Substitutions in a minibinder against a Gigaspora rosea TLDc domain-containing protein

The starting design is an 82-residue minibinder that lays its last strand alongside a strand of its target, a TLDc domain-containing protein from Gigaspora rosea. All structures and outcomes here are computed, and none reflects a measured affinity.

Target sequence: MTKHKKYVVTLISPRNIIQDLHFGSFSRNWWLSCADDSSTCLSLYPIRVGMKTLTTINNKDFIITVVRNNEFKPGYICQSDGIYSEICENSTIAITSVYQCIFSVATKHAGPLIMGFDQHIISDQLLSDITFRPFSFKFDKLNLLIFGIGKSNNSEWNYGGKGYKSSFI

Starting design: RLFVDDDDDGGGRRRNYVVDDDPQDPGNPAAVDPRRVARVISREVARRLGVRERDAEFRIRLIRPSEPEFRNTIIANVQVRV

In silico complex, binder last:
């Protein structure tokens, strides 16, 4: 039941946080939420424009690239052996279309697992430049989901009792 | 002082919430006073940063998602200056 595939994934190009996407009006679409085991705490990982992952499946290399499909949502393109998907609304569609094209099968793949979002070696790289990590908490019957912004126009951050300066994008 | 960004076309610090006129559901994000929510958020952010709330300046944009998976959820984009 709880067994799931472990893929060998490389984050080829992590790219950058983009303030208007990751902290804008549609920020919820630019973070991948994952529930911990039996926990109510959300783990949030940024979906960065231009990020690329390389995953080997069945002796073929699959590259998934995140693109800016529109101003509101990420898009995904998968490529392998010179075959490209269309721009897809999620990574599952992108990888599945290319895989089924190459191998002439009906197999479906879970895009987030193919991209390694469940693996800390990938997620740690995606969070390496985030100084105010997203969190959530309850207030009355509401879930408050907080995307912290470490942008400083002319201010210094006090981080763990020491001065800290940071800028995004 | 607490600032709530409302995302208008002028780019000013304004509030622009779609307030649902159904006040009978306290879990409905549209029925909750946005200033009260923003104060709770600023307090919690200050606590996590280890700073006094009064020593920080906050800009908070509140977002009410329409997707079913975000039922009873308010998203806050927060900027903090110390």
């Amino acid at each position: 039941m709880t067994k799931h595939k472990k893929y060998v994934v490389t984050l080829i190009s992590p790219r950058n946080i983009i303030q208007d996407l990751h902290f804008g009006s549609f920020s919820r679409n630019w973070w991948l939420s994952c529930a911990d085991d039996s926990s109510t705490c959300l783990s949030l990982y940024p979906i960065r424009v231009g990020m690329k992952t390389l995953t080997t499946i069945n002796n073929k290399d699959f590259i998934i690239t995140v693109v800016r499909n529109n101003e509101f949502k990420p898009g995904y393109i998968c490529q392998s052996d010179g075959i490209y998907s269309e721009i897809c609304e999620n990574s599952t569609i992108a990888i599945t279309s290319v895989y089924q094209c190459i191998f002439s099968v009906a197999t479906k793949h879970a895009g987030p697992l193919i991209m390694g979002f469940d693996q800390h070696i990938i997620s740690d790289q995606l969070l390496s430049d985030i100084t105010f990590r997203p969190f959530s908490f309850k207030f009355d019957k509401l879930n408050l989901l907080i995307f912290g912004i470490g942008k400083s126009n002319n201010s210094e951050w006090n981080y763990g009792g020491k001065g800290y300066k940071s800028s995004f994008i | 002082r607490l600032f709530v960004d409302d995302d208008d076309d002028g780019g000013g610090r304004r509030r622009n919430y779609v307030v649902d006129d159904d006040p009978q559901d306290p879990g409905n994000p549209a029925a909750v006073d946005p200033r009260r929510v923003a104060r709770v958020i600023s307090r919690e952010v200050a606590r996590r940063l280890g700073v006094r709330e009064r020593d920080a300046e906050f800009r908070i944009r509140l977002i009410r998602p329409s997707e079913p998976e975000f039922r009873n959820t308010i998203i806050a984009n927060v900027q903090v200056r110390v």

Binder residues 72 to 78 form backbone hydrogen bonds with target Asn143, Leu145, Phe147 and Ile149. The binder's helix covers a hydrophobic patch that includes target Phe132, Phe135, Phe137 and Phe139. Binder Pro65, Phe70 and Ile75 gather around target Arg28, which forms a salt bridge with binder Glu67. This design is the initial running best, and every substitution is in the binder.

1. Consider isoleucine 74 to methionine with valine 78 to glutamine, which is predicted to worsen binding greatly. Both original residues pair with the target strand, and Ile74 also rests against target Leu142 and Leu144. The mutant cannot be placed reliably, so its contacts are unknown, but losing two beta-branched residues may weaken the strand.

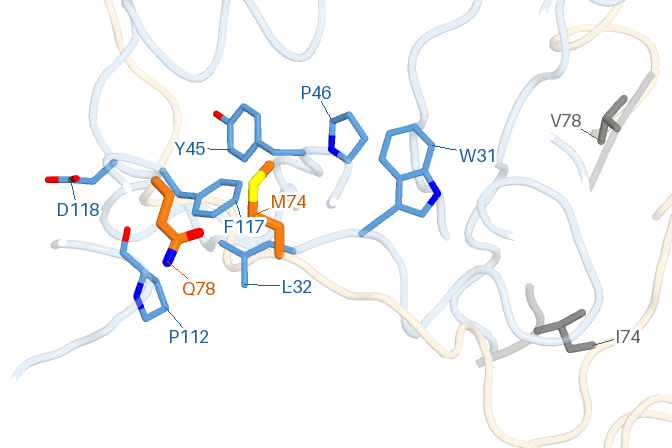
Isoleucine 74 to methionine and valine 78 to glutamine are overlaid on the earlier pose, with old side chains gray, new ones orange, and target residues including Trp31, Tyr45 and Phe117 blue. Here and below, any dashes link polar atoms that lie close in one sampled model; the text goes by what most predictions agree on, which may be fewer bonds.

2. Predicted binding by the glutamine 79 to histidine mutant resembles that of the running best. Gln79 lies against target Ile149, whereas histidine only grazes target Trp157. A backbone bond to Ile149 disappears while the binder helix gains packing, perhaps an even trade. The starting design stays.

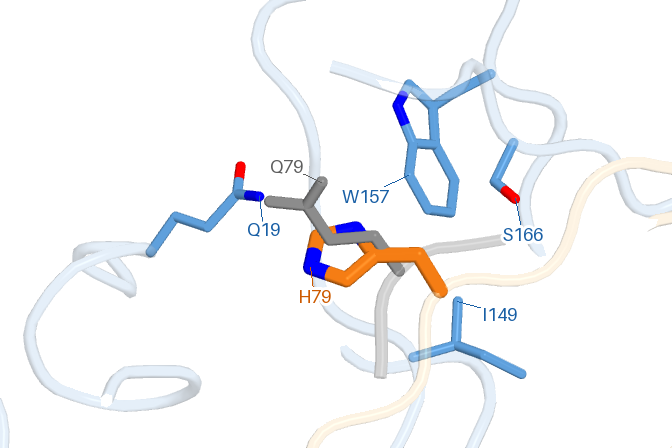
Glutamine 79 to histidine is shown with target Ile149 and Trp157.

3. For the mutant with glutamate 44 to alanine and asparagine 77 to leucine, the interface is predicted to bind better. On the helix, Ala44 still touches target Phe135 and Phe137. On the strand, Leu77 gives up hydrogen bonds to target Phe23, Gly24 and Ser27 and nestles against Phe23, Gly24 and Phe147. Nonpolar side chains plausibly suit both aromatic sites, though neither substitution is tested alone. Both carry forward.

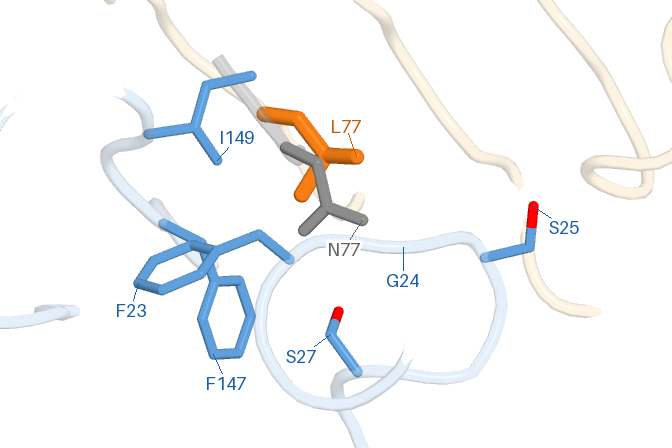
Asparagine 77 to leucine is shown with target Phe23, Gly24, Ser27 and Phe147.

4. Consider phenylalanine 3 to tyrosine with leucine 77 to alanine, which is expected to weaken binding. Position 3 has no lasting target contact either way. Ala77 only brushes target Phe23, Phe147 and Ile149, so an underfilled site is the likelier cause.

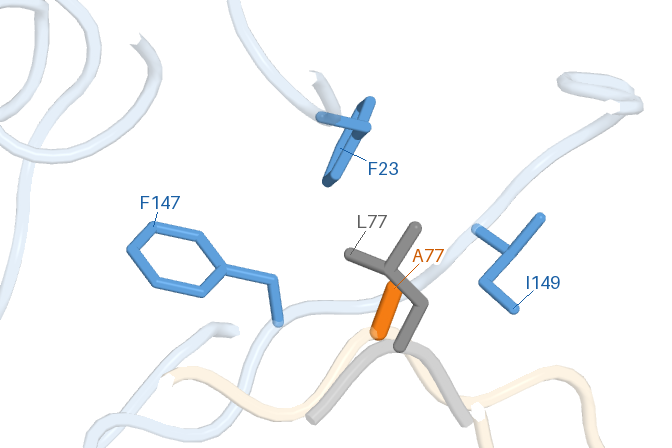
Leucine 77 to alanine is overlaid on the new pose with target Phe23, Phe147 and Ile149.

5. Computed binding by the isoleucine 75 to alanine mutant falls far behind that of the running best. Isoleucine reaches from the pairing strand to target Arg28, Leu145 and Phe147, while alanine scarcely reaches the latter two. Backbone pairing apparently needs the support of hydrophobic bulk here.

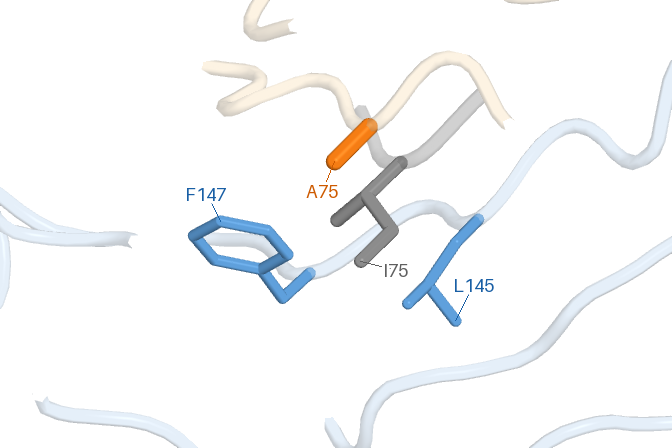
Isoleucine 75 to alanine is overlaid on the new pose with target Leu145 and Phe147.

6. With glutamate 67 to aspartate and glutamine 79 to tyrosine, the modelled interface binds worse. Aspartate keeps the charge but loses the salt bridge to target Arg28, probably because it is shorter. Tyrosine adds contact with target Gly150 but lacks the hydrogen bond to target Glu156 that Gln79 makes in the running best. Either loss could matter.

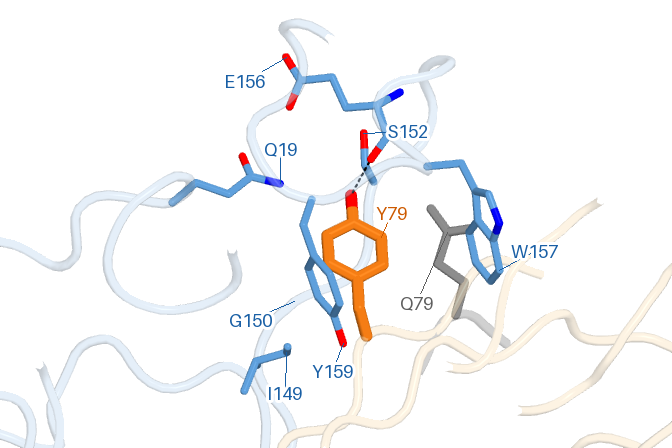
Glutamine 79 to tyrosine is overlaid on the new pose with target Ile149, Gly150, Glu156 and Trp157.

7. Consider phenylalanine 70 to glycine with leucine 77 to proline, which lowers predicted binding. Target Arg28 loses its contacts with binder positions 67, 70 and 75, and Pro77 retains only target Phe23. Proline generally suits strands poorly and glycine loosens loops, so both may contribute.

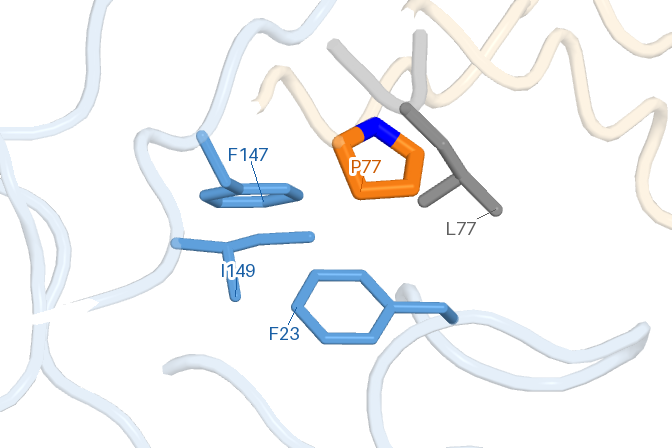
Leucine 77 to proline is overlaid on the new pose with target Phe23, Phe147 and Ile149.

8. Binding by the mutant with leucine 49 to isoleucine and phenylalanine 58 to leucine is predicted to trail that of the running best. Ile49 keeps the helix's contact with target Phe132, and position 58 now skims target Trp157. These local contacts explain little, though the shifted pose separates binder Val45 from target Phe135 and binder Ile75 from target Arg28.

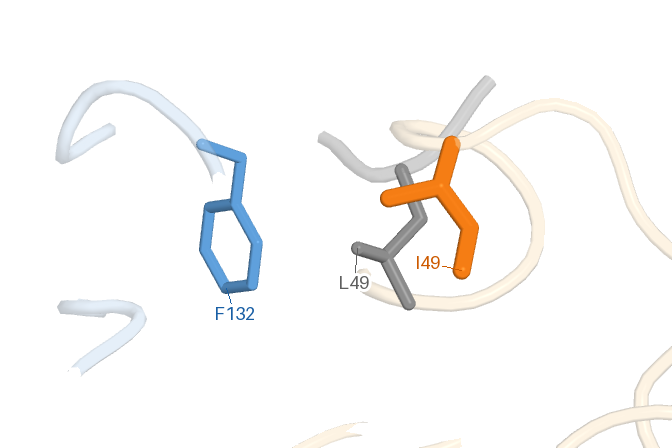
Leucine 49 to isoleucine is shown with target Phe132.

9. For the proline 65 to serine mutant, the interface is expected to bind worse. Proline leans on target Arg28, while serine finds no stable partner, and binder Glu67 and Ile75 lose Arg28 too. The rigid ring may hold this loop in shape around the arginine.

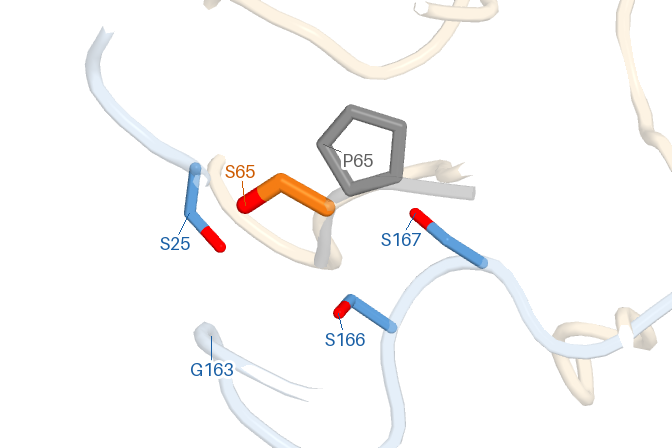
Proline 65 to serine is overlaid on the new pose with target Ser25, Gly163, Ser166 and Ser167.

10. Consider phenylalanine 70 to asparagine, which worsens computed binding. The ring lies against target Arg28, and the small amide does not replace that contact. Aromatic rings pair well with arginine, an explanation that also fits the earlier glycine mutant.

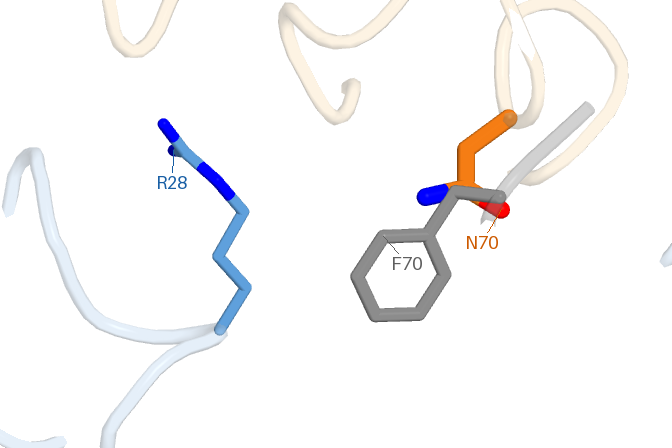
Phenylalanine 70 to asparagine is shown with target Arg28.

11. Predicted binding by the mutant with isoleucine 75 to lysine and valine 78 to leucine drops far below that of the running best. No trustworthy pose emerges. A charge beside target Leu145 and Phe147 is a plausible culprit, but leucine could also disturb the strand pairing at position 78.

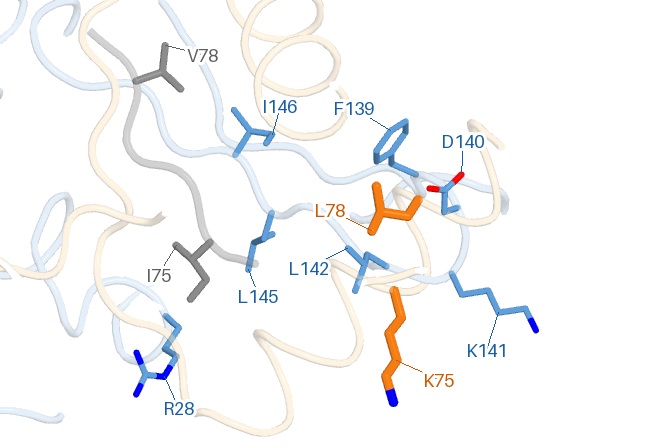
Isoleucine 75 to lysine and valine 78 to leucine are overlaid on the earlier pose with target Arg28, Leu145 and Ile146.

12. For the arginine 81 to lysine mutant, the modelled interface binds worse. Neither side chain, near the end of the last strand, consistently touches the target. The binder shifts, but the contacts do not explain the decline.

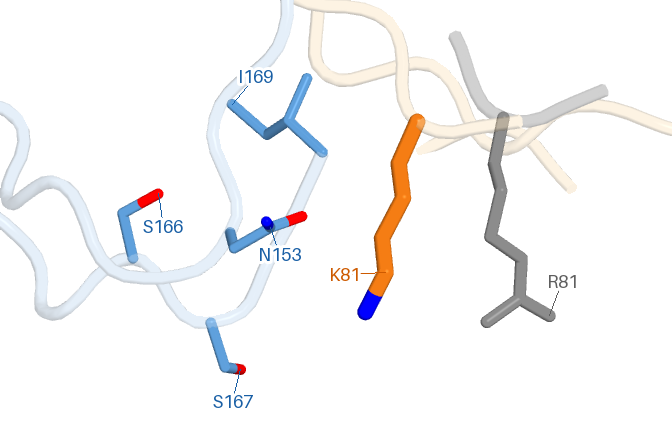
Arginine 81 to lysine is shown with target Asn153, Ser166, Ser167 and Ile169.

13. Consider arginine 1 to lysine with glycine 27 to lysine, which leaves predicted binding about the same. These loop positions lose only glancing contacts with target Ile169 and Lys141, respectively, which presumably contribute little. Neither substitution is kept.

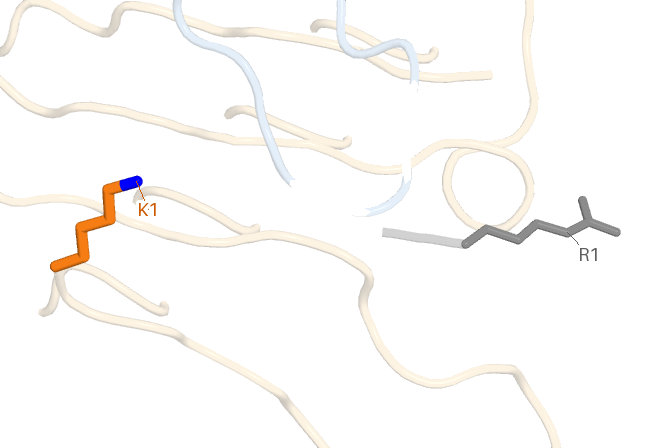
Arginine 1 to lysine is overlaid on the new pose, with no target residue near enough to draw.

14. Computed binding by the mutant with isoleucine 41 to leucine and isoleucine 75 to phenylalanine lags far behind that of the running best. Leu41 adds contacts with target Phe137 and Leu144, while Phe75 trades target Arg28 for target Leu42. The strand gains backbone bonds, but binder Glu67 loses its salt bridge and binder Val45 leaves target Phe132 and Phe135. Shape seems to matter beyond hydrophobicity, though the two substitutions cannot be separated.

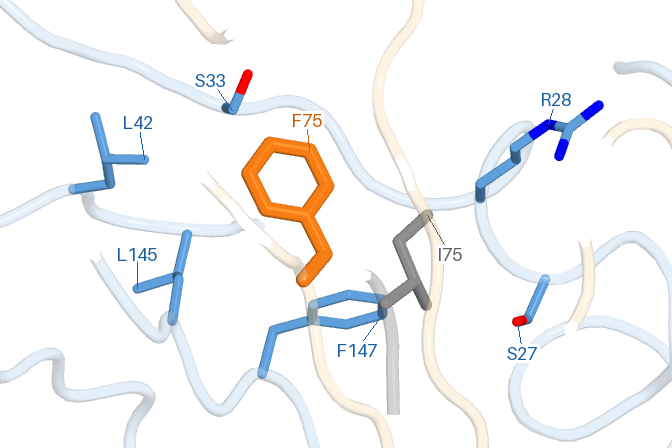
Isoleucine 75 to phenylalanine is shown with target Arg28, Leu42, Leu145 and Phe147.

15. With glycine 27 to tyrosine and glutamine 79 to valine, the interface is predicted to bind better. Where glycine hardly meets the target, Tyr27 spreads over the target loop at Asp140, Lys141 and Leu142. Val79, a good strand former, loses the hydrogen bond to target Glu156 but sits against Ile149, Gly150 and Trp157. Binder Asp9 also gains a salt bridge to target Arg28. Added packing at either site may help, and both substitutions carry forward.

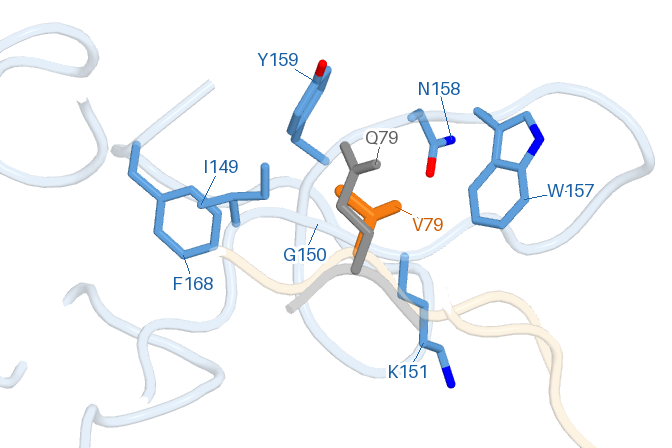
Glutamine 79 to valine is shown with target Ile149, Gly150 and Trp157.

16. Consider arginine 59 to phenylalanine, which improves predicted binding. Both side chains reach from the binder's third strand to target Trp157, so the gain may come from a neutral, rigid ring fitting the tryptophan better. It comes despite a lost hydrogen bond between binder Arg61 and target Ser25. Phe59 joins the running best.

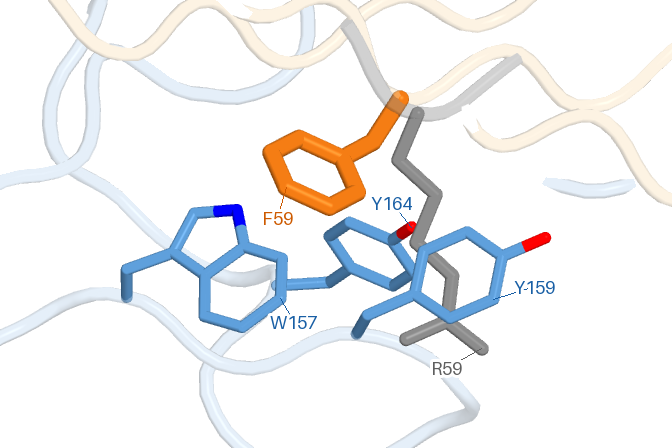
Arginine 59 to phenylalanine is shown with target Trp157, Tyr159 and Tyr164.

17. Modelled binding by the mutant with tyrosine 17 to lysine and valine 79 to glutamine is close to that of the running best. Position 17 makes no regular target contact. Gln79 exchanges packing against target Trp157 and Tyr164 for a hydrogen bond to the backbone of target Lys151. This hints that valine is not essential to the earlier gain. Neither substitution is kept.

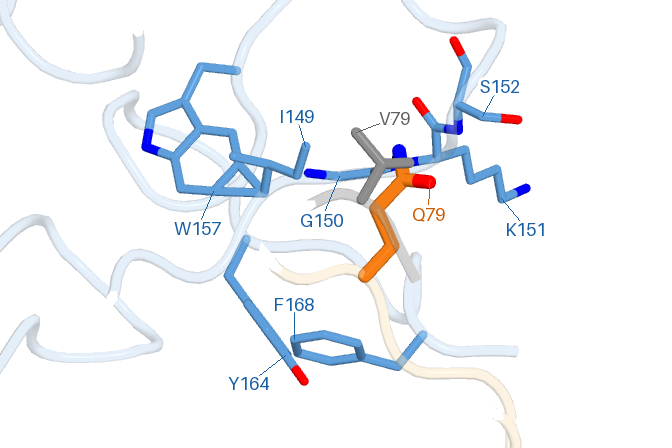
Valine 79 to glutamine is shown with target Ile149, Lys151, Trp157 and Tyr164.

18. For the mutant with glutamine 24 to glutamate and glutamate 57 to aspartate, the interface is predicted to bind far worse. Neither the loop position 24 nor the strand position 57 holds a target contact before or after, so the contacts leave this large drop unexplained.

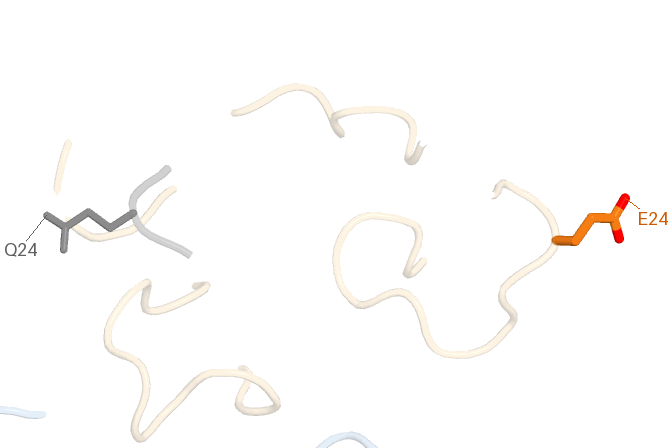
Glutamine 24 to glutamate is overlaid on the new pose, with no target residue near enough to draw.

The best design overall is mutant 16, which carries Tyr27, Ala44, Phe59, Leu77 and Val79. Its interface is confidently modelled, and it is predicted to bind far better than the start.

Final design: RLFVDDDDDGGGRRRNYVVDDDPQDPYNPAAVDPRRVARVISRAVARRLGVRERDAEFFIRLIRPSEPEFRNTIIALVVVRV

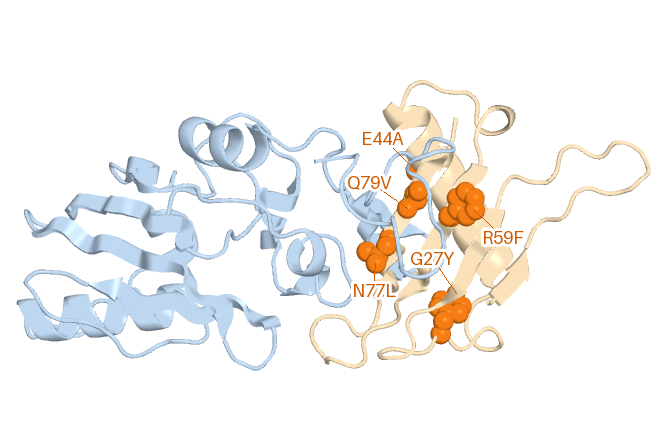
The final complex is shown with the target pale blue, the binder pale orange, and side chains that differ from the start as orange spheres.

The predictions favor a binder strand that pairs along the target from Asn143 to Ser152, backed by a helix presenting mostly nonpolar side chains to the target's phenylalanine patch. On that strand they favor isoleucine at 75 and leucine at 77, with beta-branched residues retained at 74 and 78, while 79 appears to accept valine or glutamine. Around target Arg28, they favor a rigid Pro65, a full-length Glu67 and an aromatic Phe70. Phenylalanine at 59 suits target Trp157, and tyrosine at 27 may help by covering the target loop around Lys141.

Of these preferences, those at 59, 65, 70 and 75 are the firmest, because single substitutions support them. The predictions argue against a small, charged or aromatic residue at 75, alanine or proline at 77, and stripping contacts from target Arg28. Even conservative substitutions at positions without target contacts can lower predicted binding, so they need checking too.